Mutating a minibinder against a phage tail assembly chaperone

The target is a tail assembly chaperone from unclassified Caudoviricetes, possibly just one domain of it.

Target sequence: MSLYKNFGTNAELESKGIELEYGLNDDGSVIKFTIARSAKSNKKYQKAMETTFKPYRRQMQLNTMPEETASRLMLEVFVTTILKGWENVQDEAGNDLAFNKDNAMKLLTDLPELFDDLQEKAGNVANFRDETLEEDAKN

Starting binder: GKLVRYILELVDDLIKFVKQGGNPAEIKFLALFLQAMMLASRSFDEKKTAKFAQKFLKALKKGDKKKMIKILKKEKKVVKKALKEAIAEGRPDD

Structure prediction before any mutation:
Amino acid sequence: MSLYKNFGTNAELESKGIELEYGLNDDGSVIKFTIARSAKSNKKYQKAMETTFKPYRRQMQLNTMPEETASRLMLEVFVTTILKGWENVQDEAGNDLAFNKDNAMKLLTDLPELFDDLQEKAGNVANFRDETLEEDAKN
Amino acid sequence: GKLVRYILELVDDLIKFVKQGGNPAEIKFLALFLQAMMLASRSFDEKKTAKFAQKFLKALKKGDKKKMIKILKKEKKVVKKALKEAIAEGRPDD
């Protein structure tokens, strides 16, 4: 087993992210989202969380932070540091929706259960493991 | 241990916030921030930290206040142990 197989696969998955399939459009195309980890190796995410939280620390300590503000800040951090891309995402009219920050913010604000699922997947270490490396370790 | 002590304060804040019935989005934001701070510290295992966050967020999604508090109290013990170890090993700014 080479160093690149053992370590490169994990680093490559964390760098490129993983593709998640979210079913089919009416035209049969597969809906896909590509996400990175909310993990120790994701320094951009860690910095963004610290920077975003810092101005609101007092409001949170006083229990005065509006629910909408908390949700928006979490989504902004996710879109800028976890969400890497998508394929075959369509608007309500069935037109392709380009991957960019404004479209991602709108989509995931409109579909909060989709956002919750993507966010959960980004935090699950098992989604970013190489199953081959794990099975070899058992042998 | 400055970072580990800050993390302990965040755990205490989150316990208090859950007990007071804080809104779910604000609880989630604080929990994710706590996880990010734990991941920034070398005193905490990444896999165990991810599992803690996963269990807590599942309890939050179900609105299970008692389970949320139980998970946080268990994690508080982990953080206290980490703080004692950071002090004993002379890691002031971890």

All structures and binding effects below are model predictions, not experimental findings.

1. The starting binder is our reference until a mutant beats it. Its Y6, in helix 1, packs against target R57, and its A40, in helix 2, grazes target Q46. Would you keep Y6L/A40P or drop it? Result: Drop it; predicted binding suffers. The pose shifts, L6 meets target Q61 instead, and the salt bridge from binder E9 to target R57 breaks. Either mutation could be responsible.

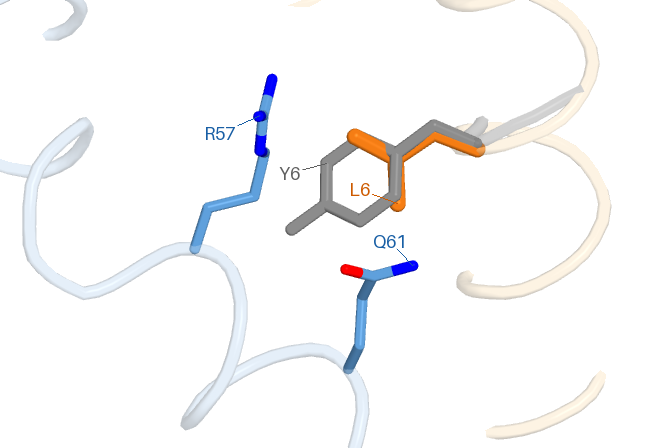
Y6L near target R57 and Q61, with the old binder laid onto the new pose (in close-ups, old side chain gray, new one orange, target blue). Only one of the repeated predictions is pictured each time, with dashes for its possible hydrogen bonds; some don't hold up in repeat predictions, and the text doesn't count them.

2. Say we put Y6R alone into the binder, replacing the ring that lies against target R57. Gain, loss, or no real change? Result: A predicted loss. R6 finds no stable partner. The tyrosine ring probably offers arginine a flat surface to rest on, which a second positive side chain replaces poorly.

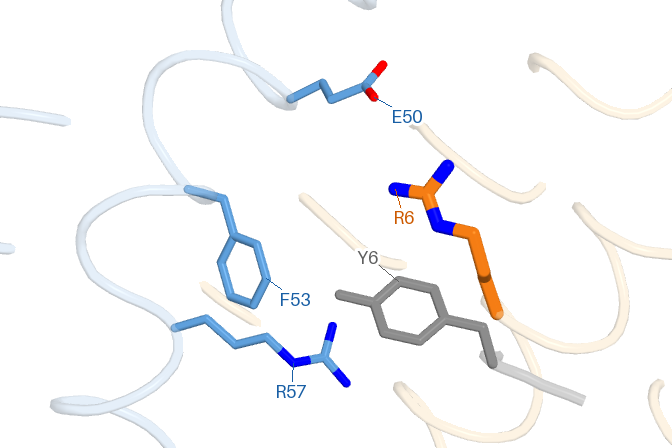
Y6R with target E50, F53 and R57.

3. In helix 2, binder F33 packs against target M49 and F53, while A40 skims target Q46. What verdict describes the effect of F33Y/A40P on binding? Result: None, as modelled, so the reference stays. Y33 keeps both partners and adds target E50, while P40 remains peripheral. The site seems to have room for a hydroxyl on the ring.

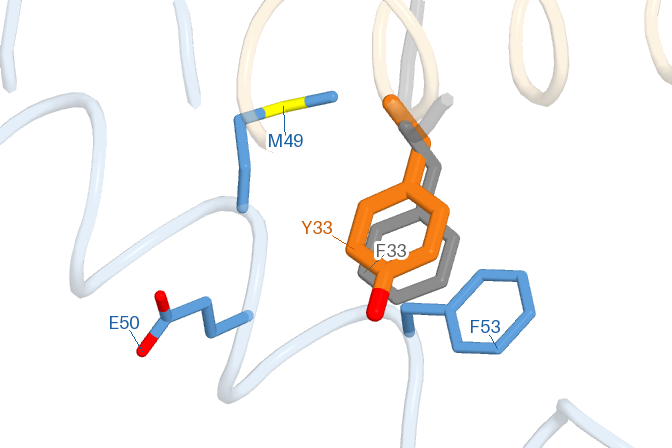
F33Y with target M49, E50 and F53.

4. Binder F29, in helix 2, sits among target F53, M60, M65, A70, L73 and M74, and F33 covers target M49 and F53. Keep F29Q/F33L or drop it? Result: Drop it; predicted binding suffers badly. The binder can no longer be placed with confidence, so new contacts are unknown. A polar amide and a smaller leucine probably fit this hydrophobic patch poorly, though we cannot divide the blame.

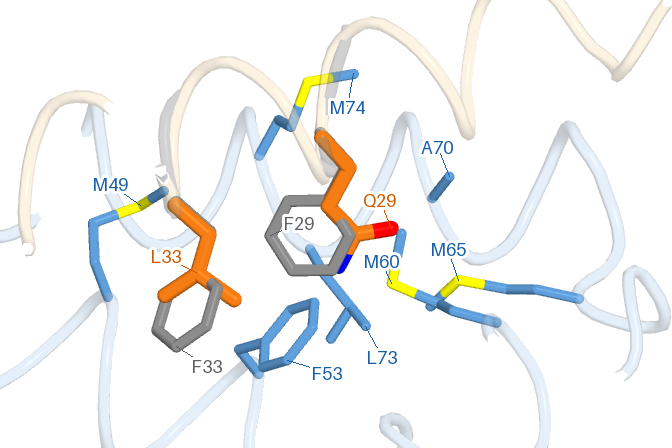
F29Q/F33L laid onto the earlier design's pose, with target M49, F53, M60, M65, A70, L73 and M74.

5. In helix 3, binder E46 forms a salt bridge with target R37, packs against target K40 and hydrogen-bonds to its backbone. Binder K58 just brushes target E120. Does E46D/K58E bring a gain, a loss, or no real change? Result: A computed loss. D46 keeps those interactions but lies near the like-charged target E14, E58 has no lasting contact, and the pose shifts. Repulsion may contribute, but neither mutation is tested alone.

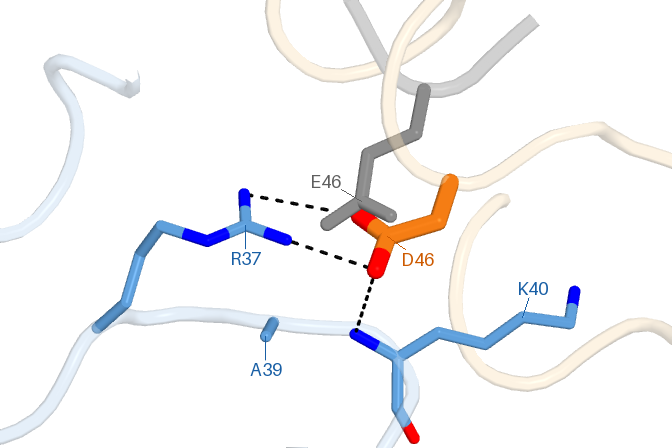
E46D with target R37, A39 and K40.

6. Binder E26, in helix 2, rests on target M65 and hydrogen-bonds to its backbone. How would you sum up E26K? Result: Decline, and a steep one in the prediction. No reliable pose emerges, so any explanation is tentative. A long, positively charged side chain may be hard to accommodate beside the methionine.

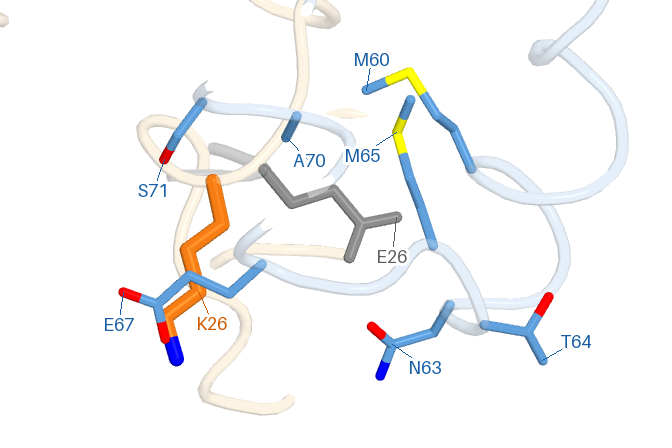
E26K laid onto the earlier design's pose, with target M60, N63, T64, M65, E67, A70 and S71.

7. Take the same glutamate, with its packing and hydrogen bond at target M65. Would you keep E26L or drop it? Result: Keep it; predicted binding improves, and this becomes the reference. L26 gives up the hydrogen bond and packs against target N63, while binder D13 reaches target Q61. Shedding a charge at the edge of a hydrophobic patch plausibly outweighs the lost bond.

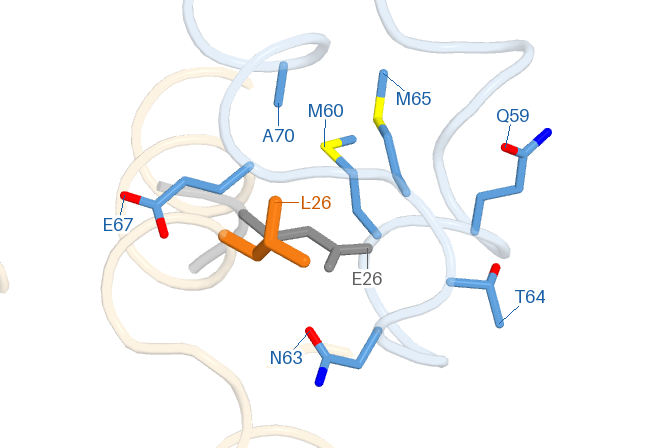
E26L with target Q59, M60, N63, T64, M65, E67 and A70.

8. Binder L30, in helix 2, now makes only glancing contact with target M60. Say we introduce L30F: gain, loss, or no real change? Result: A predicted gain, and L30F joins the reference. F30 packs against target F53 and M60, and binder L26 settles onto target M65. The larger ring probably fills space that leucine leaves open.

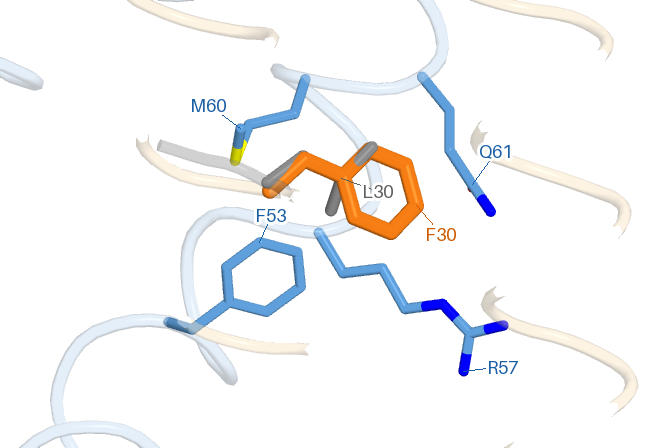
L30F with target F53, R57, M60 and Q61.

9. Binder F29 is now surrounded by target M49, T52, F53, M60, M65, A70, L73 and M74. Binder L39, late in helix 2, packs against target A39, K40 and Q46, with a backbone hydrogen bond to K40. What is your word for F29Y/L39K? Result: Decline, by the prediction. Y29 hydrogen-bonds to target S71 but retains only A70 and M74 of its old neighbors. Binder K39 trades its bond to target K40 for one to the backbone of target S38. The hydroxyl may draw the ring out of its pocket, though the lysine could also be costly.

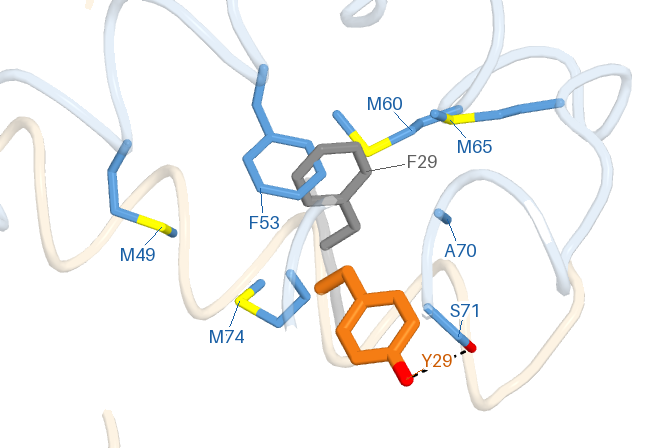
F29Y with target M49, F53, M60, M65, A70, S71 and M74.

10. Binder L8, in helix 1, has no regular contact with the target, whereas L39 lies against target A39, K40 and Q46. Keep L8E/L39F or drop it? Result: Drop it; binding is expected to suffer. E8 also stays clear of the target. F39 keeps the packing but loses the backbone bond to target K40, and binder E46 loses its salt bridge to target R37. The ring may be too bulky here, or E8 may unsettle the binder's fold.

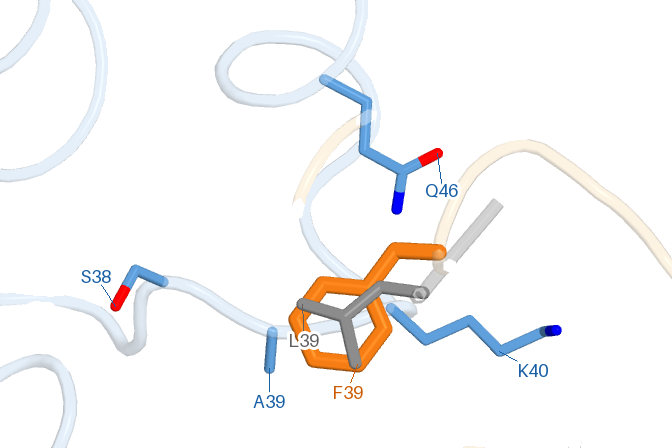
L39F with target S38, A39, K40 and Q46.

11. In helix 2, binder L32 lightly touches target Y45, M49, M74 and Q119, and A40 grazes target Q46. Is L32I/A40G a gain, a loss, or no real change? Result: A modelled loss. I32 packs against target M74 and G40 stays marginal, but binder K28 loses its hold on target M74 and Q119. Both new residues favor helices less than those they replace, which may disturb helix 2.

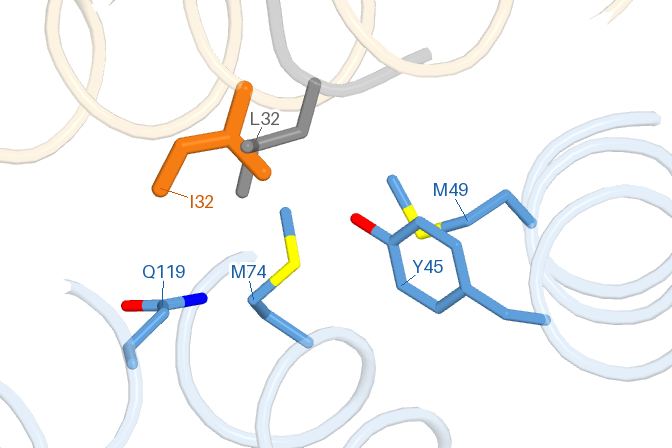
L32I with target Y45, M49, M74 and Q119.

12. Return to binder L39, packed against target A39, K40 and Q46 and backbone-bonded to K40. Which word fits L39I? Result: Decline, and the predicted drop is large. I39 keeps these contacts, yet binder S41 and F44 lose their backbone bonds to target K40, and binder M37 leaves target E50. Branching next to the backbone may distort the end of the helix and the following loop. Since the lysine and phenylalanine mutants also lose bonds to target K40, leucine's particular shape seems to matter.

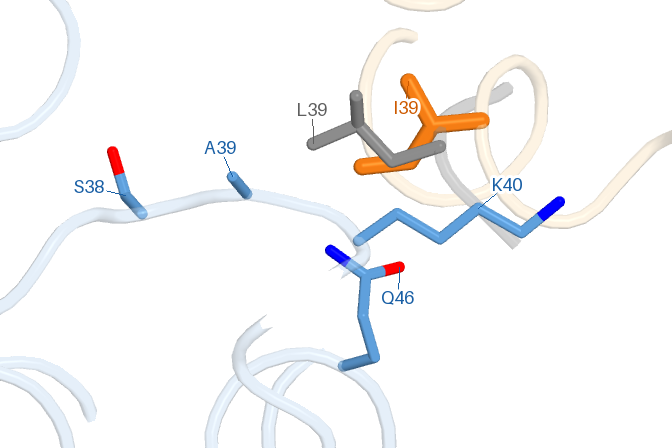
L39I with target S38, A39, K40 and Q46.

13. Binder F17, in helix 1, packs against target M60 and N63, and L26 against target M60 and M65. Would you keep F17L/L26A or drop it? Result: Keep it; computed binding improves, and both mutations enter the reference. L17 retains target N63, and A26 retains both methionines. Binder Q20 gains a backbone hydrogen bond with target N63, and binder N23 bonds to the backbone of target M65. Smaller side chains may let this target loop draw closer, but the credit belongs to the pair.

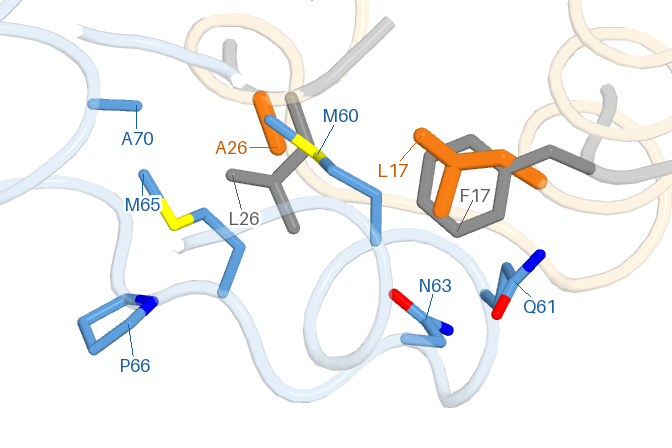
L26A/F17L with target M60, Q61, N63, M65, P66 and A70.

14. Binder G22, in the loop before helix 2, skims target N63. Binder K28 packs against target M74, forms a salt bridge with D116 and hydrogen-bonds to Q119. Say we make G22Q/K28M: gain, loss, or no real change? Result: A predicted loss. Q22 packs against and hydrogen-bonds to target N63, but M28 keeps only target M74. Losing lysine's polar bonds is a likely cost, and the loop may also miss glycine's flexibility.

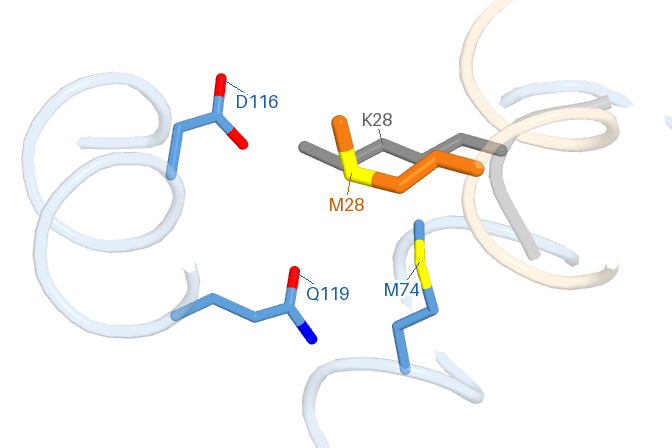
K28M with target M74, D116 and Q119.

15. Binder F29 still fills the pocket lined by target M49, T52, F53, M60, M65, A70, L73 and M74. A verdict on F29P? Result: Decline, in the model. P29 reaches only target F53, and the bonds from binder Q20 and N23 to target N63 and M65 rearrange. Proline probably leaves the pocket largely empty and strains the helix too.

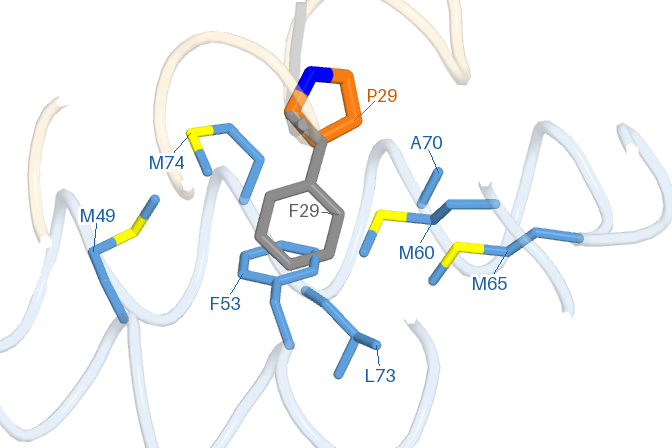
F29P with target M49, F53, M60, M65, A70, L73 and M74.

16. Binder F44, in the loop before helix 3, makes a backbone hydrogen bond with target K40. Keep F44Y or drop it? Result: Either way; predicted binding hardly moves, and the reference stands. Y44 makes the same bond, which presumably has little to do with the ring.

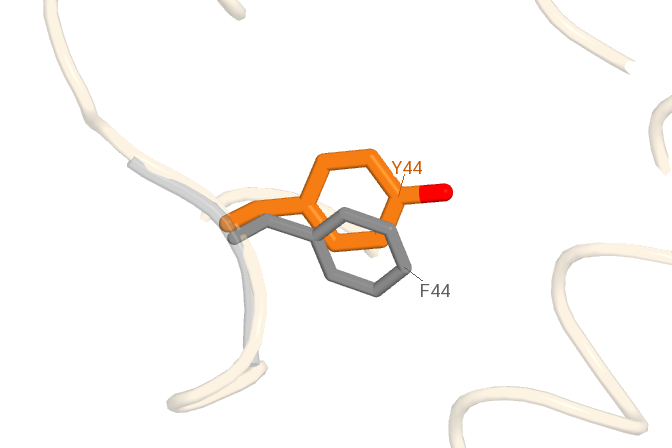
F44Y, with no target residue close enough to be drawn.

17. Binder A50, in helix 3, lies in light contact with target G123 and V125. Would A50Q be a gain, a loss, or no real change? Result: No real change is predicted, so it is not carried forward. Q50 packs against target V125 and hydrogen-bonds to the backbone of target S38. At the rim, such a bond may merely replace one with water.

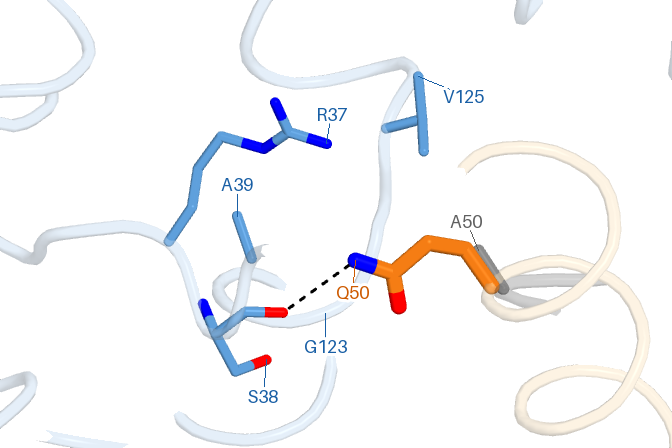
A50Q with target R37, S38, A39, G123 and V125.

The best design is mutant 13, which differs from the start by F17L/E26A/L30F. It is predicted to bind far better than the starting binder, with a confidently modelled interface.

Final binder: GKLVRYILELVDDLIKLVKQGGNPAAIKFFALFLQAMMLASRSFDEKKTAKFAQKFLKALKKGDKKKMIKILKKEKKVVKKALKEAIAEGRPDD

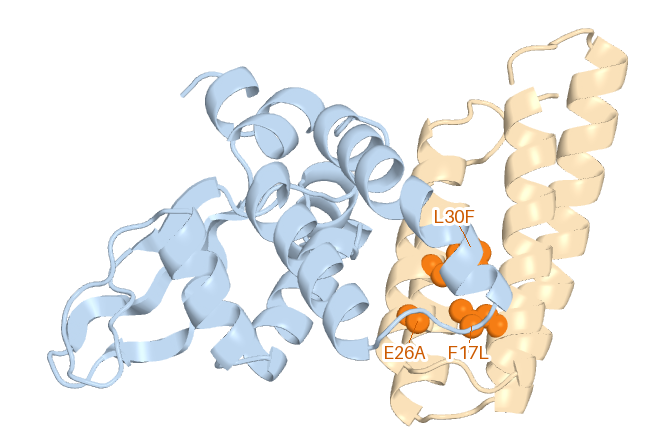
The whole final complex, target pale blue and binder pale orange, with side chains that differ from the start as orange spheres.

So what does this target want? The predictions favor an aromatic face on binder helix 2: F29 in the methionine-rich pocket, F30 against target F53 and M60, and phenylalanine or apparently tyrosine at 33, over target M49. Beside it they favor an uncharged residue at binder position 26, best as alanine paired with L17, leaving room for hydrogen bonds to target N63 and M65.

Around this core, the favored design sets binder Y6, E9 and D13 against target R57, and binder K28 against target D116 and Q119. At the other end, binder L39 and the following loop hold target K40 through backbone bonds, while binder E46 pairs with target R37. Binder positions 44 and 50 tolerate the mutations tried, without benefit.

The predictions argue against arginine at binder position 6, charge at 26, proline and probably polar side chains at 29, and replacing L39, even with something as similar as isoleucine.